# Substitutions at the modelled interface between a nanobody and a Flavobacteriia RNA-binding protein

The starting design is a 123-residue nanobody (VHH) that cannot be placed with confidence on its target, an RNA-binding protein from Flavobacteriia. All structures here are models, and all effects on binding are predicted from them rather than measured.

Target sequence, possibly one domain of the protein: MTEALNDFKAQNKLQKGFARVDVETAWKEVMGNGIMTYTTQIKYSGTTLFISLSSSVLREELLYGRTKIMENLNKHLGSDMIEKLVLR

Starting nanobody: EVQLLESGGGEVQPGGSLRLSCAASGFTFQFAEMSWYRQAPGKQREWVSTIGGSGDTDYAESVKGRFTISRDNAKNTLYLQMSSLRAEDTAVYYCATEVLLPSSPGGVAQTYWGQGTLVTVKP

This is the structural model for those sequences.
Amino acid sequence: MTEALNDFKAQNKLQKGFARVDVETAWKEVMGNGIMTYTTQIKYSGTTLFISLSSSVLREELLYGRTKIMENLNKHLGSDMIEKLVLR
Amino acid sequence: EVQLLESGGGEVQPGGSLRLSCAASGFTFQFAEMSWYRQAPGKQREWVSTIGGSGDTDYAESVKGRFTISRDNAKNTLYLQMSSLRAEDTAVYYCATEVLLPSSPGGVAQTYWGQGTLVTVKP
């Protein structure tokens, strides 16, 4: 029982070292190649994911579904790594 | 519901030309990456060409210079202009896209396929 919890904590510490790469990959895998074509920057800082988009029409469409997008990303990542999604 | 409906297939002589169309509905076409694939009898499905929402294109080496992919966002239609056709181009051609819908299983982008249109290049 205690060993499994310690192993879980040790794995989570290692995962934090790779968190930035995993979050950026998750955007492409969750949203698909079409949206990725319009994505000009992906930046994960703290618990905030910043996404820069080259189309204001697309940004408005994604803004409407921002909460669902964030839920899908966190589900893909396996934890609530993203607490805020900023579309700019 | 995503629908992709291919048309324009048929029989053609070597060196001939055909234009395939794919009518799309059920998603925001202008932002979707659209692709053509083909599958010859007894072979695996292979990628032919892709066009992005911004109009950027890419082609398999086997068709480069002979096939032209295009799209008409006002008509939600994808095209493949095929010229200098060869016997090895004989296949069922499929329209495909990868899109995220609010209803998508697992909350991730899914690949959707049309039913295909047959192109036969006679020997």

Residues are numbered sequentially along each chain, not by an antibody scheme. Every substitution is in the nanobody, and each variant is built on and compared with the baseline, the best design up to that point.

## 1. G107P

With G107P in CDR3, the design underperforms in silico, and glycine is kept. Proline restricts the backbone far more than glycine does, but neither version has a reliable placement, so contacts cannot explain the result.

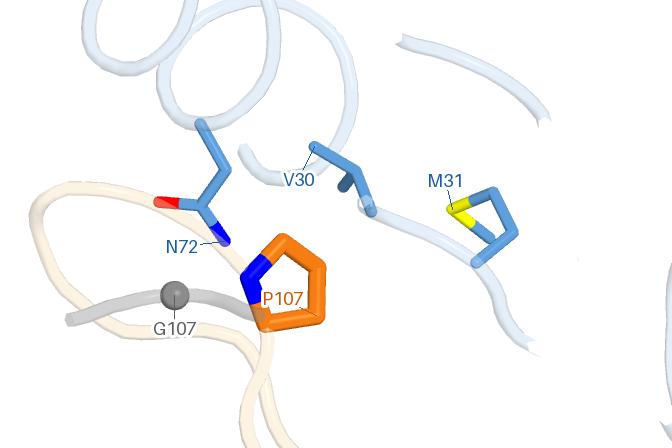
G107P, with the old residue in gray, the new in orange, and target V30, M31 and N72 in blue. Here and below, any dashes link polar atoms that lie close in one sampled model; the description keeps to bonds found in a majority of the models.

## 2. G106T

The CDR3 substitution G106T improves the modelled interface and enters the baseline. The glycine version has no dependable contacts for comparison, while threonine just grazes target K75. So light a contact explains little, and the branched side chain may instead help by limiting the loop's flexibility.

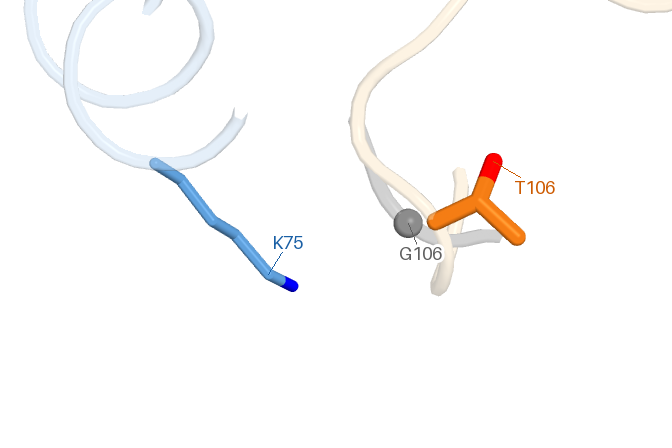
G106T beside target K75.

## 3. L100Y

L100Y, in CDR3, is predicted to stabilize the complex greatly and is carried forward. Leucine rests against target V30 and M31. Tyrosine keeps those contacts, reaches target I69 and forms a hydrogen bond with target N72. Its ring probably covers this hydrophobic patch more fully, while its hydroxyl suits the polar edge. The gain comes although binder F31 loses contact with target E61 and the backbone of binder S54 loses its hydrogen bond to target Y38.

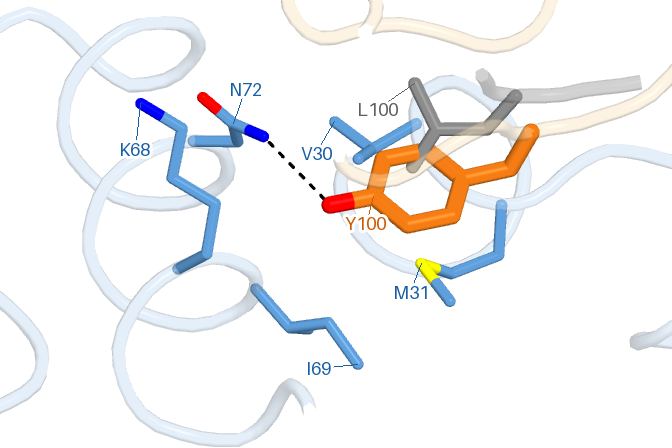
L100Y among target V30, M31, K68, I69 and N72.

## 4. G107T

The modelled interface deteriorates sharply with G107T, which is not retained. Glycine lies lightly against target V30 and N72, whereas threonine presses on target N72 and K75. Closer contact need not be favorable: a side chain here may crowd the target helix or distort a CDR3 turn that glycine adopts easily.

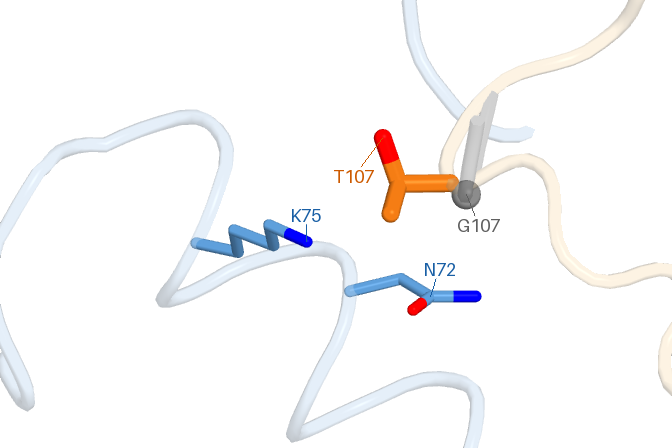
G107T with target N72 and K75.

## 5. E33D

E33D, in CDR1, leaves the modelled interface essentially unchanged, and the baseline keeps glutamate. Glutamate only brushes target N33 and G34, while the shorter aspartate hydrogen-bonds to target N33. The new bond may do little more than replace interactions with water.

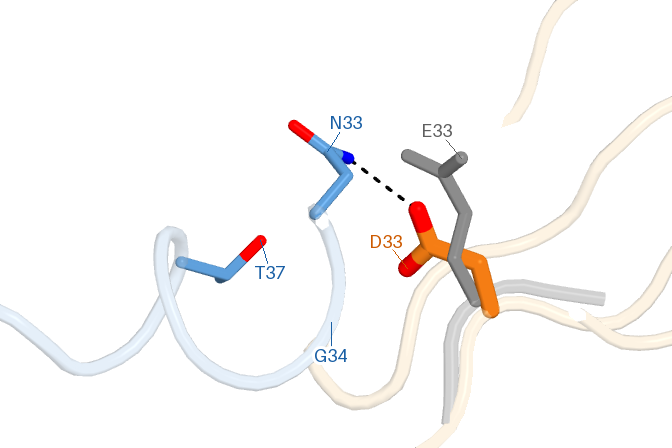
E33D near target N33, G34 and T37.

## 6. S54G/A109P

S54G/A109P, spanning CDR2 and CDR3, is predicted to destabilize the complex severely and is discarded. Binder S54 skims target T37 and Y38, and glycine retains only the faint T37 contact. Binder A109 shares a backbone-to-backbone hydrogen bond with target V30. Proline, which has no amide hydrogen, loses that bond and sits against target M31.

The whole nanobody also shifts. Its F31 gains contact with target S55 and E61, and its Y100 exchanges target V30 for I35. Binder T28 no longer rests on target E61, and binder E98 loses its hydrogen bond to the target N33 backbone. The missing backbone bond at 109 is a plausible cause, but neither substitution is tested alone.

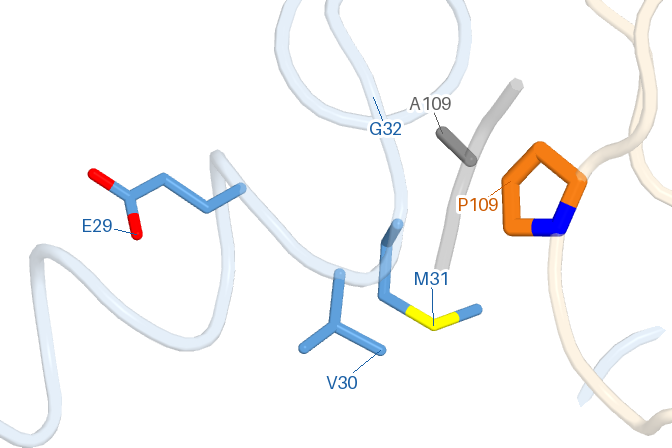
A109P with target E29, V30, M31 and G32.

## 7. T28R/E98Q

The variant T28R/E98Q underperforms in silico and is set aside. In CDR1, T28 both lies against target E61 and hydrogen-bonds to it. Arginine stays in contact but forms a salt bridge instead. In CDR3, glutamine preserves the bond from E98 to the target N33 backbone. The visible change is thus at position 28, although this pair alone cannot assign the loss.

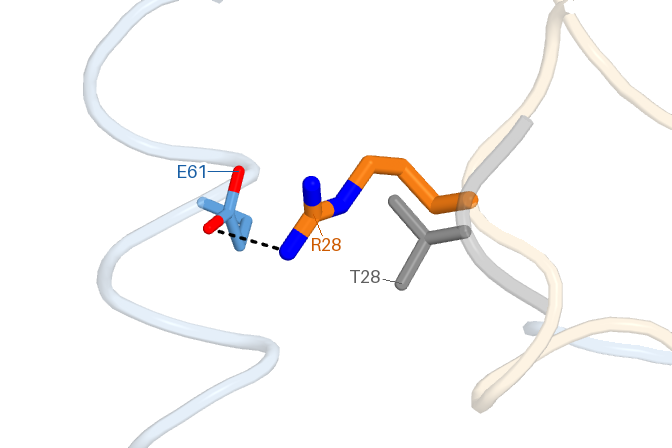
T28R beside target E61.

## 8. V108K

Predicted stability is about the same with V108K in CDR3, so valine stays. Valine nestles against target V30, whereas lysine makes glancing contacts with target E29, V30 and H76. The position is probably exposed enough to accommodate a charge.

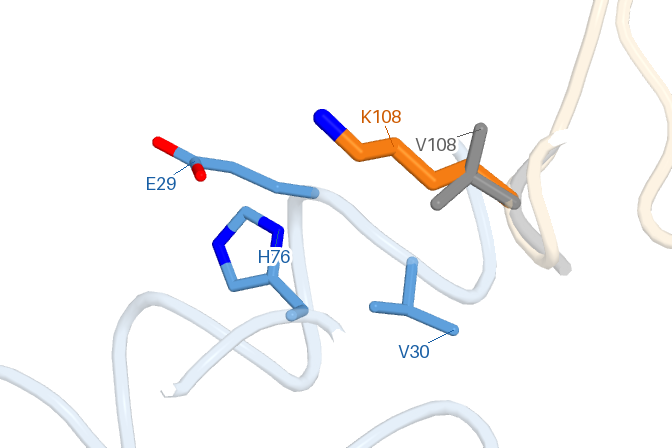
V108K near target E29, V30 and H76.

## 9. T28K

T28K is predicted to destabilize the complex and is not adopted. Lysine trades threonine's hydrogen bond and close fit with target E61 for a salt bridge. As with arginine, opposite charges are not enough. A long, flexible side chain may cost more to order and strip of water than the ion pair returns.

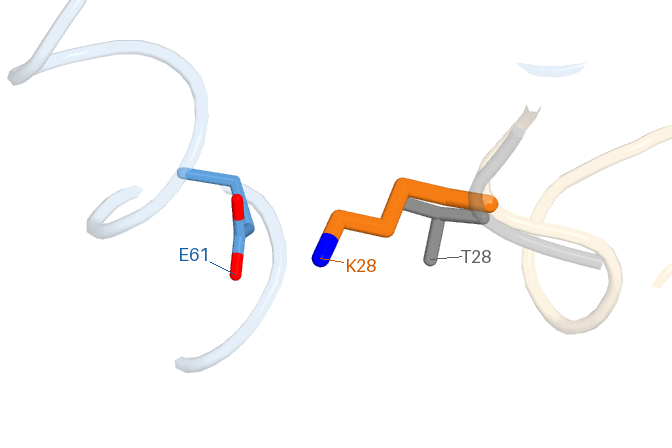
T28K beside target E61.

## 10. T28E/G107S

Combined, T28E/G107S underperforms by a wide margin in silico, and the baseline stands. Glutamate replaces threonine's hydrogen bond with a negative charge close to target E61. Serine settles against target N72, which glycine only approaches. Charge repulsion and a disturbed CDR3 turn could both contribute, in unknown proportions.

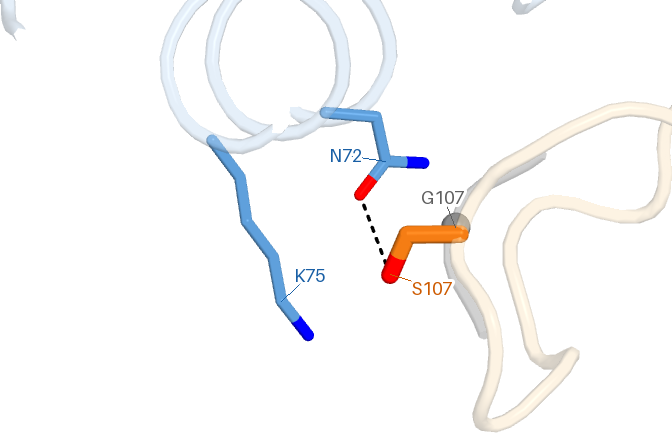
G107S with target N72 and K75.

## 11. S54K/V108K

The modelled interface improves with S54K/V108K, and both substitutions join the baseline. Where binder S54 only skims target T37 and Y38, K54 lies along them and hydrogen-bonds to the target's own S54. Binder K108 rests on target V30, as valine does. Because V108K alone is neutral on the same baseline, the gain most likely comes from S54K. Lysine seems suited to this surface because its hydrocarbon stem can cover the threonine and tyrosine while its amine reaches a polar partner.

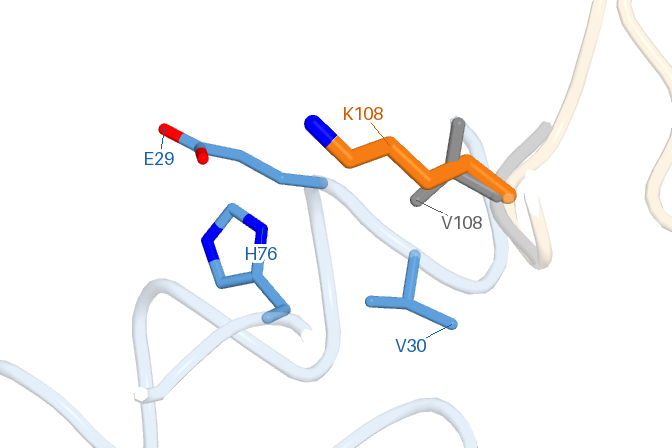
V108K with target E29, V30 and H76.

## 12. G53Q/K108I

A large predicted destabilization follows G53Q/K108I, which is dropped. In CDR2, G53 hydrogen-bonds through its backbone to target Y38. Glutamine instead bonds to the target G34 backbone and lies against target T37 and Y38, both of which binder K54 gives up. Isoleucine at 108 keeps lysine's contact with target V30.

Elsewhere, binder F31 gains contact with target E61, and binder P102 meets target K68 and bonds through its backbone to target N72. These additions do not compensate. Glutamine may be displacing its useful neighbor, though its effect is not isolated here.

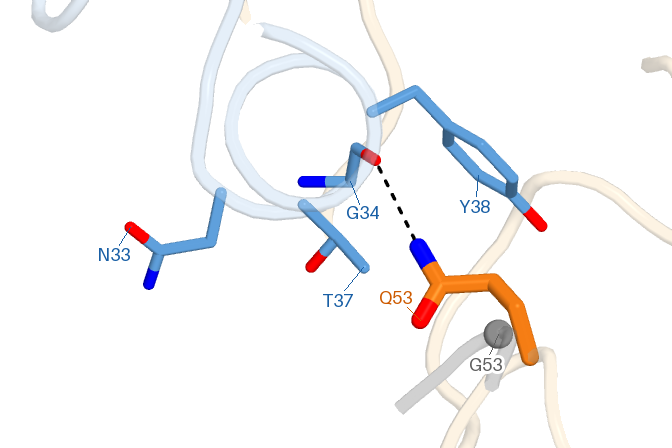
G53Q among target N33, G34, T37 and Y38.

## 13. E98T/K108W

With E98T/K108W in CDR3, the modelled interface deteriorates, and neither substitution is kept. Threonine makes no persistent target contact, so the bond from E98 to the target N33 backbone disappears. Tryptophan leans on target V30 as lysine does, and the backbone of binder G107 gains a hydrogen bond to target N72. Either the shorter reach at 98 or the bulk at 108 could be responsible.

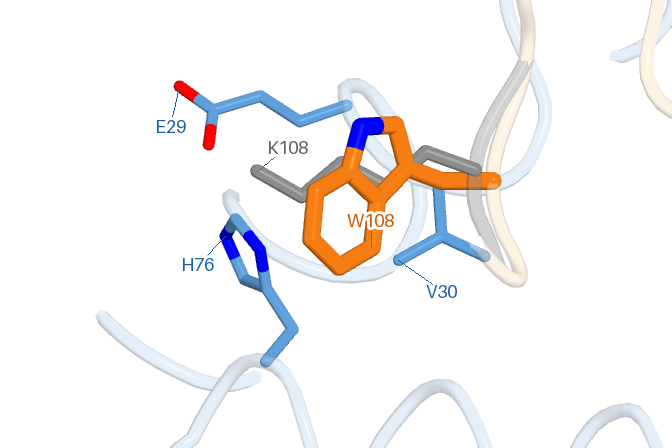
K108W near target E29, V30 and H76.

## 14. G107I

G107I underperforms in silico, so glycine remains. Isoleucine replaces faint contacts to target V30 and N72 with firmer ones to target N72, K75 and H76. Proline, threonine and isoleucine each fare worse than glycine despite their different chemistry, which suggests that the loop needs glycine's backbone freedom or its lack of a side chain.

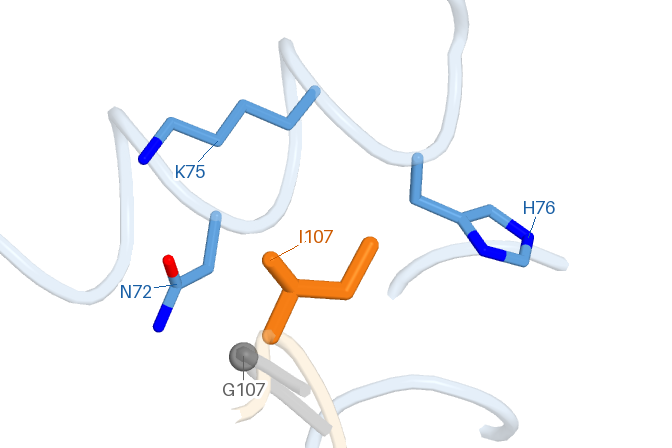
G107I with target N72, K75 and H76.

## 15. P102G

P102G, in CDR3, performs on a par with the baseline in silico and is not taken forward. Proline grazes target K68, and glycine grazes target K68 and N72. Both are peripheral, and the rigidity of proline appears dispensable here.

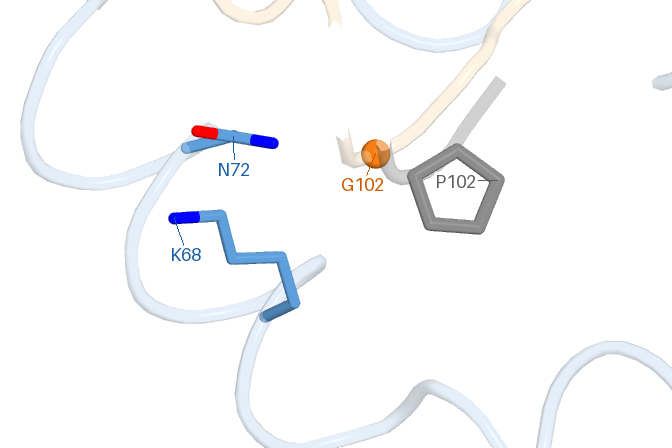
P102G near target K68 and N72.

## 16. Y100E

Y100E is predicted to destabilize the complex greatly, and tyrosine is retained. Tyrosine covers target V30, M31 and I69 and bonds to target N72, whereas the glutamate variant cannot be placed reliably. A carboxylate is presumably costly to bury on this hydrophobic patch and cannot replace the ring's surface.

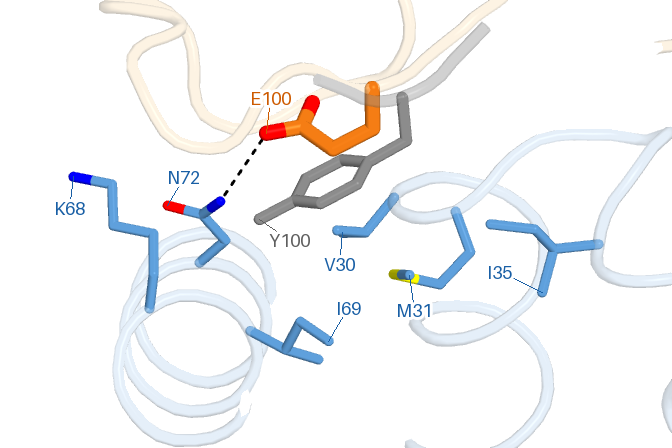
Y100E with target V30, M31, I35, K68, I69 and N72.

## 17. E98Q

E98Q makes no appreciable difference to predicted stability, and glutamate stays. The hydrogen bond to the target N33 backbone gives way to light contact with target G32 and N33. Meanwhile binder E33 gains a hydrogen bond to target N33, which may compensate. Although the baseline differs, this result points to T28R as the likelier liability in variant 7.

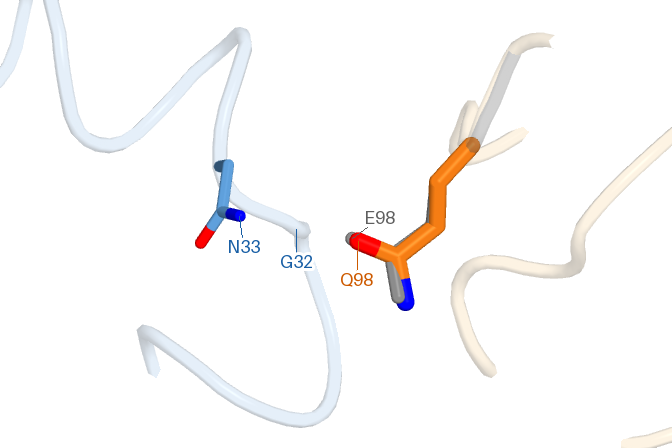
E98Q beside target G32 and N33.

## 18. G53F

The modelled interface deteriorates markedly with G53F, and glycine is kept. Phenylalanine occupies target T37 and Y38, the backbone bond to Y38 is lost, and binder K54 loses its hold on T37. New contact between binder P102 and target K68, and a hydrogen bond from binder K108 to target H76, do not offset this. As with glutamine, a large side chain at 53 seems to compete with K54 for the same surface.

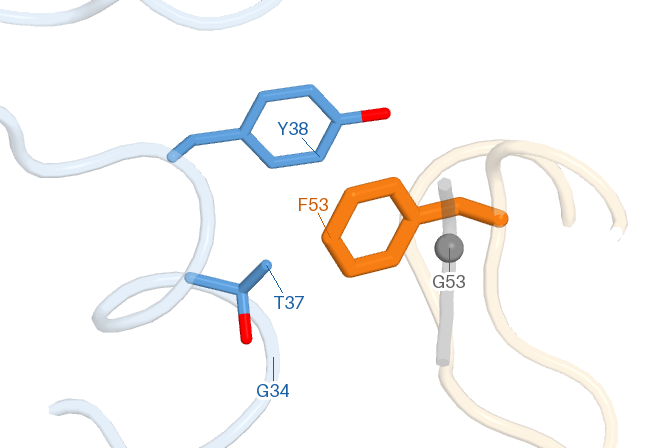
G53F with target G34, T37 and Y38.

## The resulting design and what the predictions favor

The best design is variant 11, which carries S54K/L100Y/G106T/V108K and far outperforms the starting nanobody in silico. Its interface is predicted with moderate confidence.

Final sequence: EVQLLESGGGEVQPGGSLRLSCAASGFTFQFAEMSWYRQAPGKQREWVSTIGGKGDTDYAESVKGRFTISRDNAKNTLYLQMSSLRAEDTAVYYCATEVYLPSSPTGKAQTYWGQGTLVTVKP

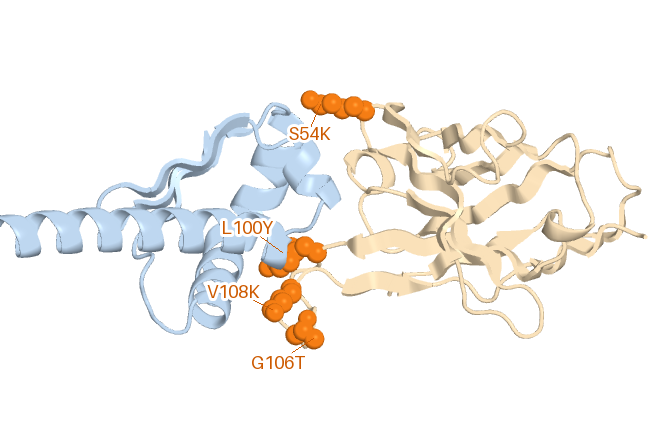
The final complex, with the target in pale blue, the nanobody in pale orange and the side chains that differ from the start as orange spheres.

Above all, the predictions favor tyrosine at binder position 100, an aromatic side chain that covers target V30, M31 and I69 and hydrogen-bonds to N72. In CDR2, they favor lysine at 54, stretched along target T37 and Y38, beside a glycine at 53 whose backbone bonds to Y38. In CDR1, a small hydrogen-bonding threonine at 28 suits target E61. Binder F31 rests on target Y38, V57 and L58, although it is never varied.

In the rest of CDR3, the models prefer threonine to glycine at 106, glycine at 107, and a residue such as alanine at 109 that keeps the backbone bond to target V30. Position 98 accepts glutamate or glutamine, and positions 33, 102 and 108 tolerate the single substitutions tried.

The predictions argue against an acidic residue at 100, bulk at 53, replacement of glycine at 107 and long charged side chains at 28. Proline at 109 and threonine at 98 are also suspect, though only on the evidence of paired substitutions.